The target is the dihydrolipoyllysine-residue acetyltransferase component of a bacterial pyruvate dehydrogenase complex, the enzyme that transfers an acetyl group to coenzyme A. The binder is a nanobody, numbered sequentially along its chain rather than by an antibody convention.

Target sequence: MDFAKFGPIETKPLSRIQKISGANLSRNWVMIPHVTFNDECDITELEDFRKTVGKEWEKSGLKISPLAFIIKAAAEALKAFPTFNSSLDGDNLVLKQYYHIGFAADTPNGLVVPVIKDADKKGLRQIAQELTDLSKLAREGKLKPTDMQGATFTISSLGGIGGTSFTPIVNAPEVAILGVCKSQIKPVWNGKEFAPRLMCPLSLSFDHRVIDGAAAARFTVHLGKLLSDVRRLIL

Starting nanobody: EVQLVESGGGLVQAGGSLRLSCVASGITEIPEILAWYRQPPGNERDWVATIVLSYPLYADSVKGRFTVSRDNAKNTLYLQMNSLEPEDTATYYCWDQDNDIWGQGTLVTVSS

Modelled complex:
């Protein structure tokens, strides 16, 4: 297509990351029959905990973002729902007994997915530290290839930007990906009155060859319960 | 090196109160996460309460009746137990989650 026929143009080469990511995303979109289940969960207490404890941990140099809690919750939810921690390999379903959680990170050269390995064996403080360290390496372009390999489940958070839902693309060979949008205070009926609650939107995309809608709903509801009760994430 | 010693257990009538203490010795750094667990006779050890720095968390069975607190100057963890019920009868243990160290326990008996 000669776009110059229609008006002024400028040509910029894609980065290596953009070329590789584009090819992978196209393959995943075409080859995986995607469905997305949308829900939201109450993180009012989680946010209160994060602010209170976060002020204390910040004195020792540790920042805690909401994503650290979501990674911890995802690792626990995957133990309860092993199919979400699997991969399709021909006629076999490979059930992974390790829990490596990838998180999408924007960089000047494109999207990368650093991986927090053995997330199920790490406390919240360690996950928060690794999240901070990997995010810094991503922005600086210093991630090693091994830092971006081996995820069993991926989280894509747009919480700092906006939106109420989106349809994230599954990162093959994984079978599901969690999208997180911006949390908002909403009036929620408690049986007596409307109370302000901080509600976090969750969008779970999944490979429908492996996961059906009822399973996706149960997983997403369970994940929301973990995020709504901080005791389950600390204990 | 680090040792935890519980005290304050005893016999109390239903509806009564007790305050448990857990004193830490040999500490080089103040633990961030401290907890109370209990083991009823013939049963598994159950979680009671945890304090993360100054933020308390409670099991549903004790919420509103028990209060966990700490005094870092004295290296002491407390459990204030009010409105005690016979089901609260157990050996109570403190746990330093950072170092994975348990105390030897203090027995609480709640009579009807």
């Amino acid at each position: 297509m000669d776009f110059a026929k229609f008006g002024p143009i400028e040509t910029k080469p894609l980065s290596r990351i953009q070329k590789i990511s584009g090819a992978n995303l196209s393959r995943n979109w075409v080859m995986i029959p995607h469905v997305t289940f949308n829900d939201e969960c109450d993180i009012t207490e989680l946010e209160d905990f994060r602010k209170t404890v976060g002020k204390e941990w910040e004195k020792s140099g540790l920042k805690i973002s909401p994503l650290a809690f979501i990674i911890k919750a995802a690792a626990e939810a995957l133990k309860a729902f092993p199919t979400f921690n699997s991969s399709l390999d021909g006629d076999n379903l490979v059930l992974k007994q390790y829990y490596h959680i990838g998180f999408a990170a924007d960089t000047p050269n494109g999207l990368v997915v650093p991986v927090i390995k053995d997330a199920d064996k790490k406390g919240l403080r360690q996950i928060a530290q690794e999240l901070t360290d990997l995010s810094k390496l991503a922005r600086e372009g210093k991630l090693k290839p091994t830092d971006m390999q081996g995820a069993t489940f991926t989280i894509s958070s747009l919480g700092g930007i906006g939106g109420t839902s989106f349809t994230p693309i599954v990162n093959a060979p994984e079978v599901a990906i969690l999208g997180v949008c911006k949390s908002q205070i909403k009036p929620v009926w408690n049986g007596k009155e409307f109370a302000p609650r901080l509600m976090c939107p969750l969008s779970l995309s999944f490979d429908h060859r492996v996961i059906d809608g009822a399973a996706a709903a149960r997983f997403t509801v369970h994940l929301g319960k973990l995020l709504s009760d901080v005791r389950r994430l600390i204990l | 090196e680090v040792q935890l010693v519980e005290s304050g257990g005893g016999l109390v009538q239903a509806g009564g109160s007790l305050r448990l203490s857990c004193v830490a010795s040999g500490i080089t750094e103040i633990p961030e996460i401290l907890a109370w667990y209990r083991q009823p006779p013939g049963n598994e050890r159950d979680w009671v309460a945890t304090i993360v720095l100054s933020y308390p968390l409670y099991a549903d069975s004790v919420k509103g009746r028990f209060t966990v607190s700490r005094d870092n100057a004295k290296n002491t963890l407390y459990l204030q137990m009010n409105s005690l019920e016979p089901e609260d009868t157990a050996t109570y243990y403190c746990w330093d989650q950072d170092n994975d160290i348990w105390g030897q326990g203090t027995l609480v008996t709640v009579s009807s």

The site is mostly helical. On the target, it takes in a stretch from E45 to W57, the separate residue R125, and V230, R231, I234 and L235 at the chain's end. The starting nanobody meets it mainly through CDR2, with help from CDR1 and the framework. All structures and outcomes here are model-based predictions, untested by experiment.

## Candidate 1: E32Q/L53A

The predicted grip of the E32Q/L53A variant on the target tightens. In CDR1, glutamine keeps the hydrogen bond and packing with target W57, but rests against target R125 where glutamate formed a salt bridge. In CDR2, the smaller alanine still touches target E56 and lets go of W57, which binder V52 now reaches. Binder T50 slips off target L235. Less bulk may let CDR2 settle better, though either replacement could be responsible. Both are carried forward.

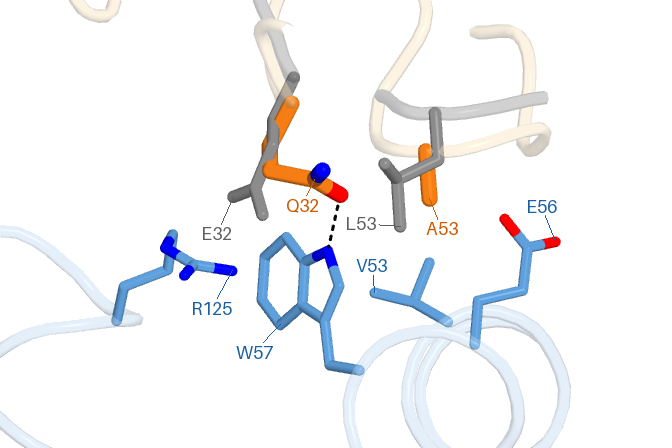
E32Q/L53A beside target V53, E56, W57 and R125, with old side chains in gray, new ones in orange and target residues in blue. In every panel, a dashed line is a polar contact in that particular model; some don't hold up in repeat predictions, and the text doesn't count them.

## Candidate 2: I30P/D98E

I30P/D98E improves predicted target engagement over the best design so far. Position 30 in CDR1 makes no steady contact either way. In CDR3, D98 had none, but the longer glutamate forms a salt bridge with target R125. Binder A53 also comes to rest on target W57. The added reach is a plausible explanation, although proline could help by stiffening its loop. Both replacements stay.

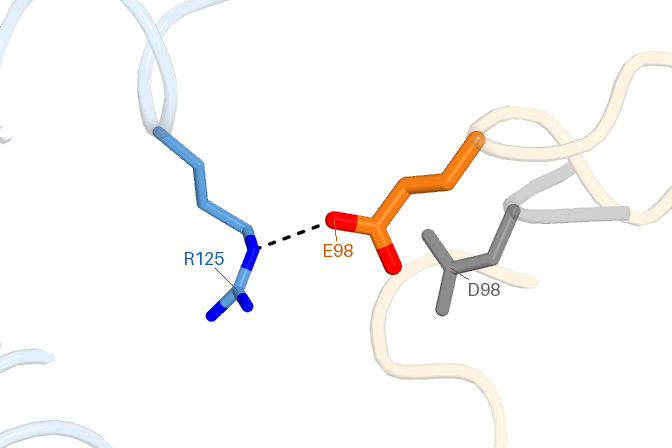
D98E and target R125.

## Candidate 3: A53L/Y58F

Compared with the best design so far, the binder carrying A53L/Y58F shows a large loss of predicted affinity. Leucine touches target E56 and W57 as alanine did, and phenylalanine keeps the backbone hydrogen bond to target R231. The changes lie nearby: binder S54 loses its backbone hydrogen bond to E56, and binder Q32 gives up packing on W57 and R125 while gaining a hydrogen bond to R125. Leucine may be nudging its neighbors aside. Neither replacement is kept.

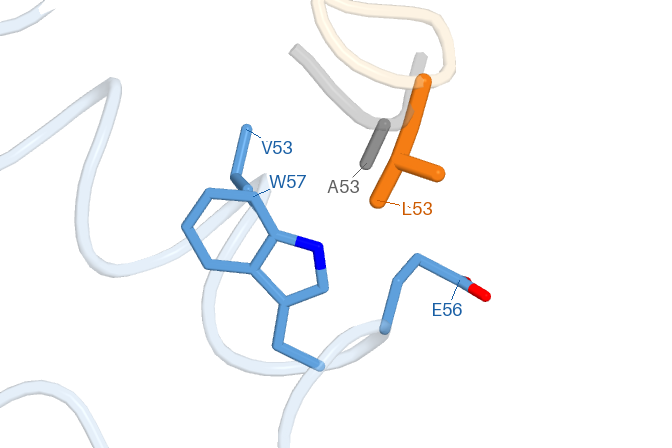
A53L with target V53, E56 and W57.

## Candidate 4: Y55V/A59Y

With Y55V/A59Y, the binder is predicted to hold the target less firmly. Binder Y55, in CDR2, lay across target D48, F49, T52 and V53 and hydrogen-bonded to D48. Valine keeps the rest but loses D48 entirely, being short and having no hydroxyl. Position 59 only grazes target R231 before and after. Binder L57 picks up target F49, apparently too little to compensate, and the pair is dropped.

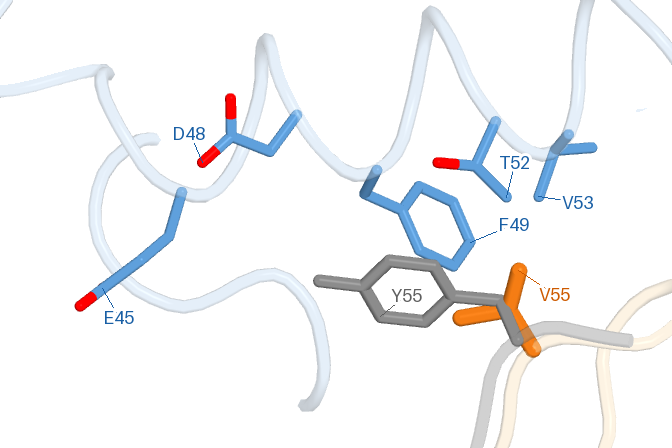
Y55V against target E45, D48, F49, T52 and V53.

## Candidate 5: I33V/Y55S

The modelled grip of the I33V/Y55S variant loosens sharply. No reliable binding pose emerges, so there are no new contacts to inspect. Binder I33, in CDR1, only brushed target R125, whereas Y55 covered a broad patch of helix. Serine has a hydroxyl but lacks tyrosine's reach and ring surface, making it the likelier culprit. The best design so far stands.

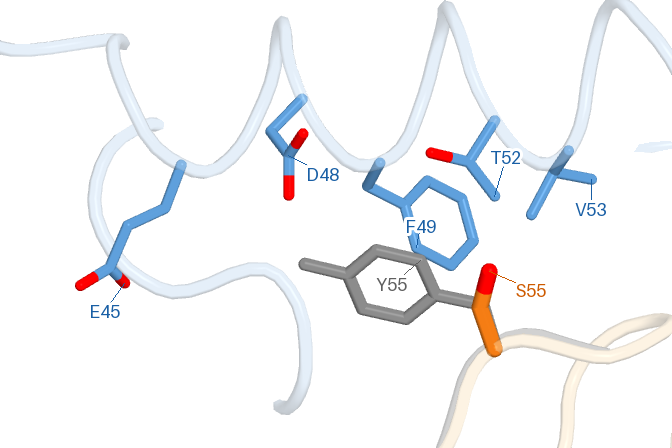
Y55S, laid onto the earlier design's pose, with target E45, D48, F49, T52 and V53.

## Candidate 6: Q32E/A53L

Q32E/A53L, which restores two starting residues, reduces predicted engagement. Glutamate regains its salt bridge with target R125, but binder E98 loses its own, as though the two acids compete. Leucine still touches target E56 and W57, while binder V52 leaves W57 and binder S54 loses its backbone bond to E56. Q32 and A53 remain the preferred pair.

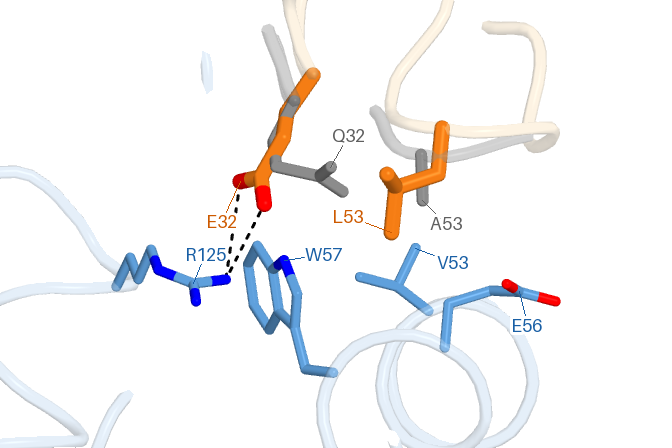
Q32E/A53L among target V53, E56, W57 and R125.

## Candidate 7: I33V/Y55K/A59F

The binder carrying I33V/Y55K/A59F shows a large drop in computed affinity and no dependable pose. Positions 33 and 59 had only glancing contacts. Lysine at 55 could in principle pair with target D48, but a flexible, charged chain is probably a poor substitute for a ring lying on target F49 and V53. All three are discarded.

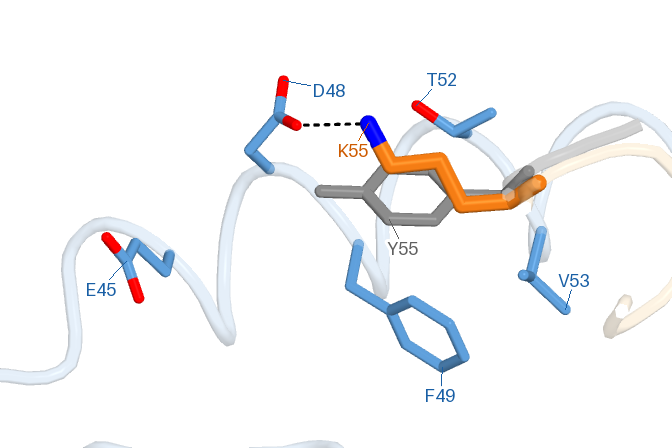
Y55K near target E45, D48, F49, T52 and V53.

## Candidate 8: S54Y/Y55R

With S54Y/Y55R, the binder is expected to hold the target far less firmly, and its placement becomes uncertain. Binder S54 hydrogen-bonded to target E56 through both backbone and side chain, an arrangement a bulky tyrosine may not preserve. Arginine puts a charge where Y55 covered a partly hydrophobic surface. Either could do the damage, and neither is kept.

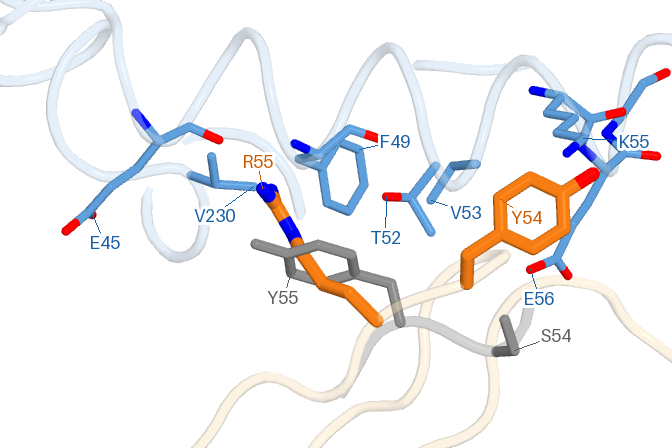
S54Y/Y55R, laid onto the earlier design's pose, with target E45, F49, T52, V53, K55, E56, W57 and V230.

## Candidate 9: V52A/A53L

The predicted grip of the V52A/A53L variant weakens greatly, leaving no trustworthy pose. Binder V52 nestled against target F49, V53 and W57, all hydrophobic. Alanine would probably leave a gap there, and extra bulk at neighboring position 53 evidently does not make up for it. The pair is set aside.

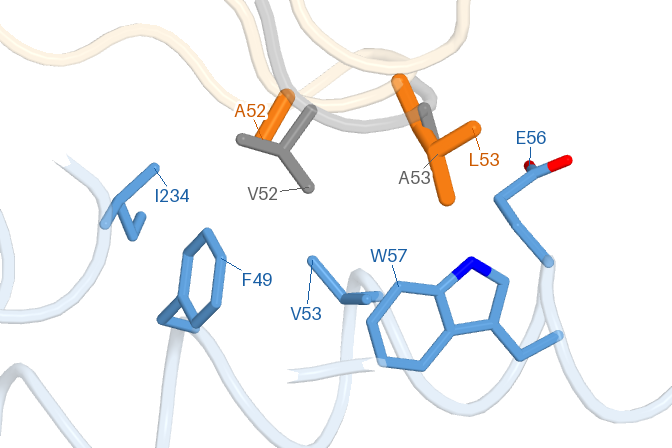
V52A/A53L with target F49, V53, E56, W57 and I234.

## Candidate 10: T50I/A53P

T50I/A53P greatly reduces predicted engagement. Both side chains gain packing: isoleucine settles on target L235, which threonine only skimmed, and proline adds target V53 to E56 and W57. However, binder S54 loses its backbone and side-chain hydrogen bonds to E56. Proline's constrained backbone may distort the loop, costing more than the packing returns. Neither replacement goes forward.

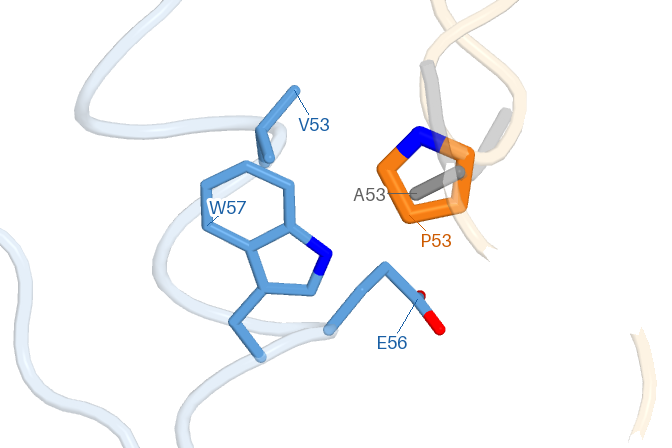
A53P beside target V53, E56 and W57.

## Candidate 11: A53G/L57I/Y58N

Against the best design so far, the binder carrying A53G/L57I/Y58N shows a large loss of predicted affinity. It also docks differently. Binder position 57 leaves target V230, R231 and I234 for K79, while G53 and N58 make no steady contact. Glycine's flexibility and isoleucine's different branching could each unsettle CDR2, but their effects cannot be separated. The variant is dropped.

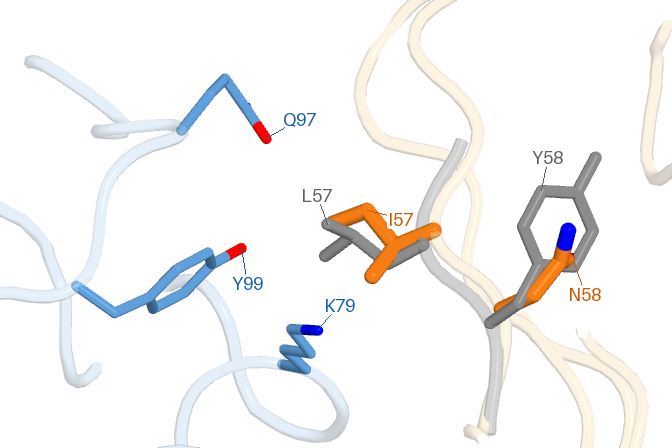
L57I/Y58N, with the old binder laid onto the new pose, near target K79, Q97 and Y99.

## Candidate 12: I33K/S54D

With I33K/S54D, the modelled hold on the target is much weaker, and no convincing pose is found. Judging from the old contacts, both replacements risk repulsion. Aspartate puts an acid where serine hydrogen-bonded to the acidic target E56, and lysine puts a positive charge near target R125. Neither is retained.

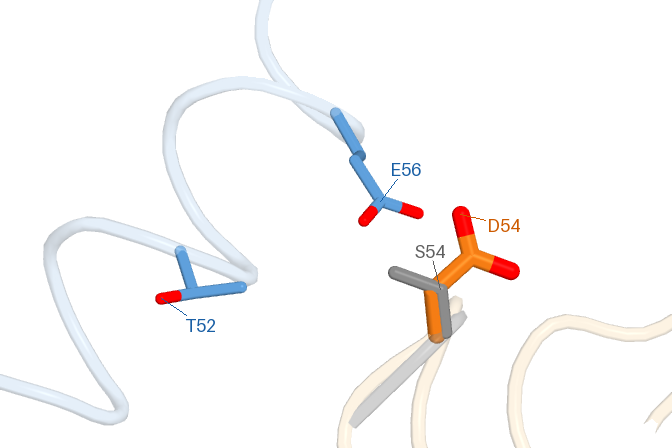
S54D, laid onto the earlier design's pose, with target T52 and E56.

## Candidate 13: L57F/Y58K/E98G

The predicted grip of the L57F/Y58K/E98G variant loosens drastically, with no reliable pose. Glycine removes the acid that paired with target R125. Phenylalanine may be too large for leucine's place against target V230, R231 and I234, and lysine brings positive charge close to R231. Blame cannot be assigned, and the best design so far is unchanged.

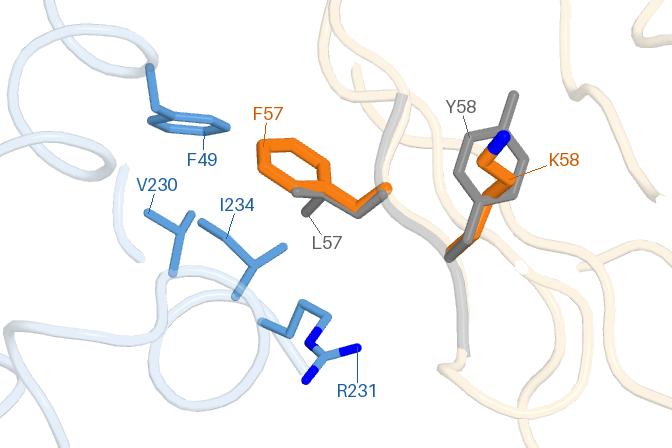
L57F/Y58K, laid onto the earlier design's pose, with target F49, V230, R231 and I234.

## Candidate 14: I33V/A53L

I33V/A53L sharply reduces computed engagement. Valine loses isoleucine's light touch on target R125, and leucine lies on target V53 and E56 instead of E56 and W57. As in candidate 3, binder Q32 trades its packing for a hydrogen bond to R125, and binder S54 loses its backbone bond to E56. The repetition points toward the shared leucine, though it is never tried alone. Both replacements are discarded.

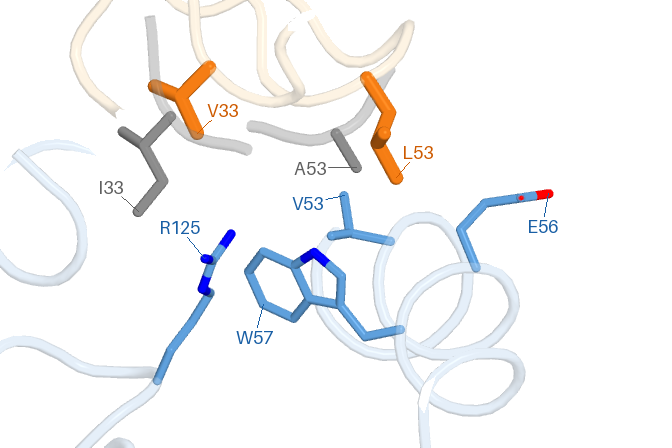
I33V/A53L with target V53, E56, W57 and R125.

## Candidate 15: E29K/T50L/D100N

Compared with the best design so far, the binder carrying E29K/T50L/D100N shows a gain in predicted affinity. Position 29 in CDR1 and position 100 in CDR3 make no steady contact before or after. In CDR2, leucine packs on target I234 and L235, which threonine hardly reached, while binder L57 lets go of I234. Matching a hydrophobic side chain to this greasy patch plausibly helps, although the other two replacements make the binder less negative and may also contribute. All three are carried forward.

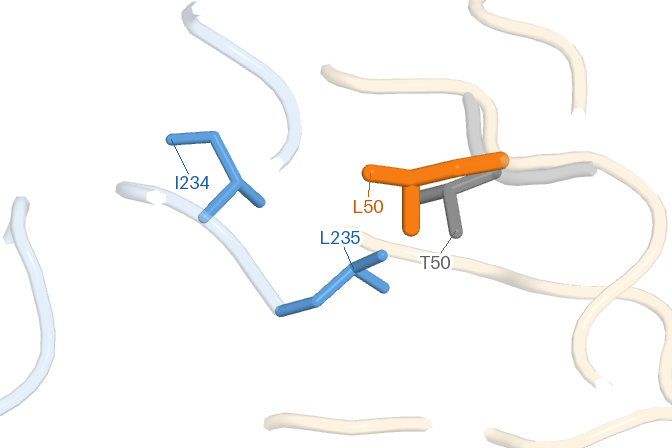
T50L with target I234 and L235.

## Candidate 16: I33F/S54K/Y55I

With I33F/S54K/Y55I, the binder is predicted to hold the target far less firmly and has no well-defined pose. Binder I33 by now packs on target W57 and R125, where phenylalanine may fit less well. Lysine removes serine's short-range hydrogen bond to target E56, and isoleucine cannot supply tyrosine's bond to target D48. None is kept.

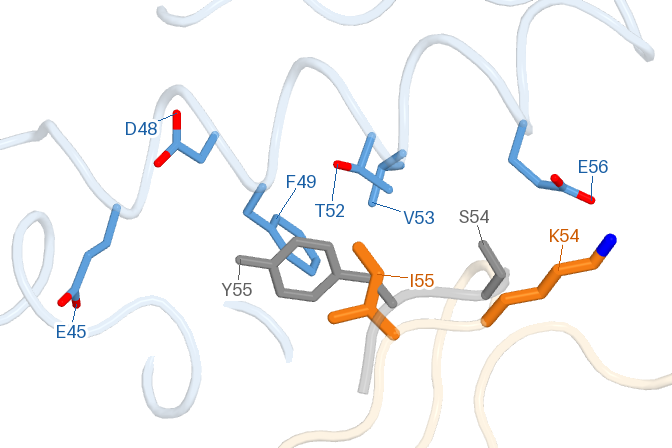
S54K/Y55I with target E45, D48, F49, T52, V53 and E56.

## Candidate 17: I33Y/Y55F

The predicted grip of the I33Y/Y55F variant loosens. Tyrosine at 33 touches target W57 and R125, as isoleucine did. Phenylalanine at 55 preserves the packing on target D48, F49, T52 and V53, but loses the hydrogen bond to D48. Binder A53 leaves W57, and binder L57 regains target I234. The missing hydroxyl probably matters, though a larger residue at 33 may share the cost. The pair is dropped.

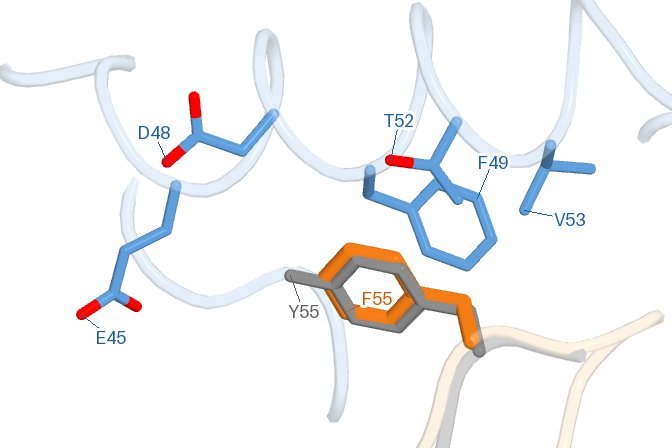
Y55F against target E45, D48, F49, T52 and V53.

## What this target wants

The best design overall is candidate 15, which carries E29K/I30P/E32Q/T50L/L53A/D98E/D100N. It has a confidently modelled interface and is predicted to bind far better than the starting nanobody.

Final nanobody: EVQLVESGGGLVQAGGSLRLSCVASGITKPPQILAWYRQPPGNERDWVALIVASYPLYADSVKGRFTVSRDNAKNTLYLQMNSLEPEDTATYYCWDQENNIWGQGTLVTVSS

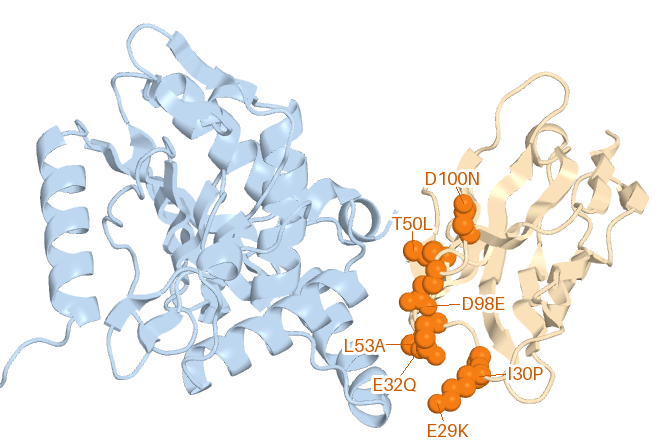
The whole final complex, with the target in pale blue, the binder in pale orange and side chains that differ from the start as orange spheres.

The predictions favor a closely fitted CDR2. They support valine at binder position 52 against target F49, V53 and W57, a small alanine at 53, and serine at 54 to hydrogen-bond with target E56. At 55 they favor tyrosine, whose ring covers the helix while its hydroxyl reaches target D48.

At the target's tail, the favored design sets leucines at binder positions 50 and 57, and framework W47, against V230, R231, I234 and L235. Target R231 also takes a backbone hydrogen bond from binder Y58 and a salt bridge from binder D60, although binder K63 puts a like charge nearby. Binder Q97 hydrogen-bonds to the backbone of I234. Around target W57 and R125, the predictions favor a neutral Q32 and hydrophobic I33 on the binder, with E98 supplying the salt bridge.

They argue against leucine, proline or glycine at binder position 53, bulky or charged residues at 54, shrinking V52, and giving up Y55. Because the replacements always come in groups, these preferences are inferences, but the pattern is consistent: extra packing is favored only when the hydrogen bonds to target D48 and E56 survive.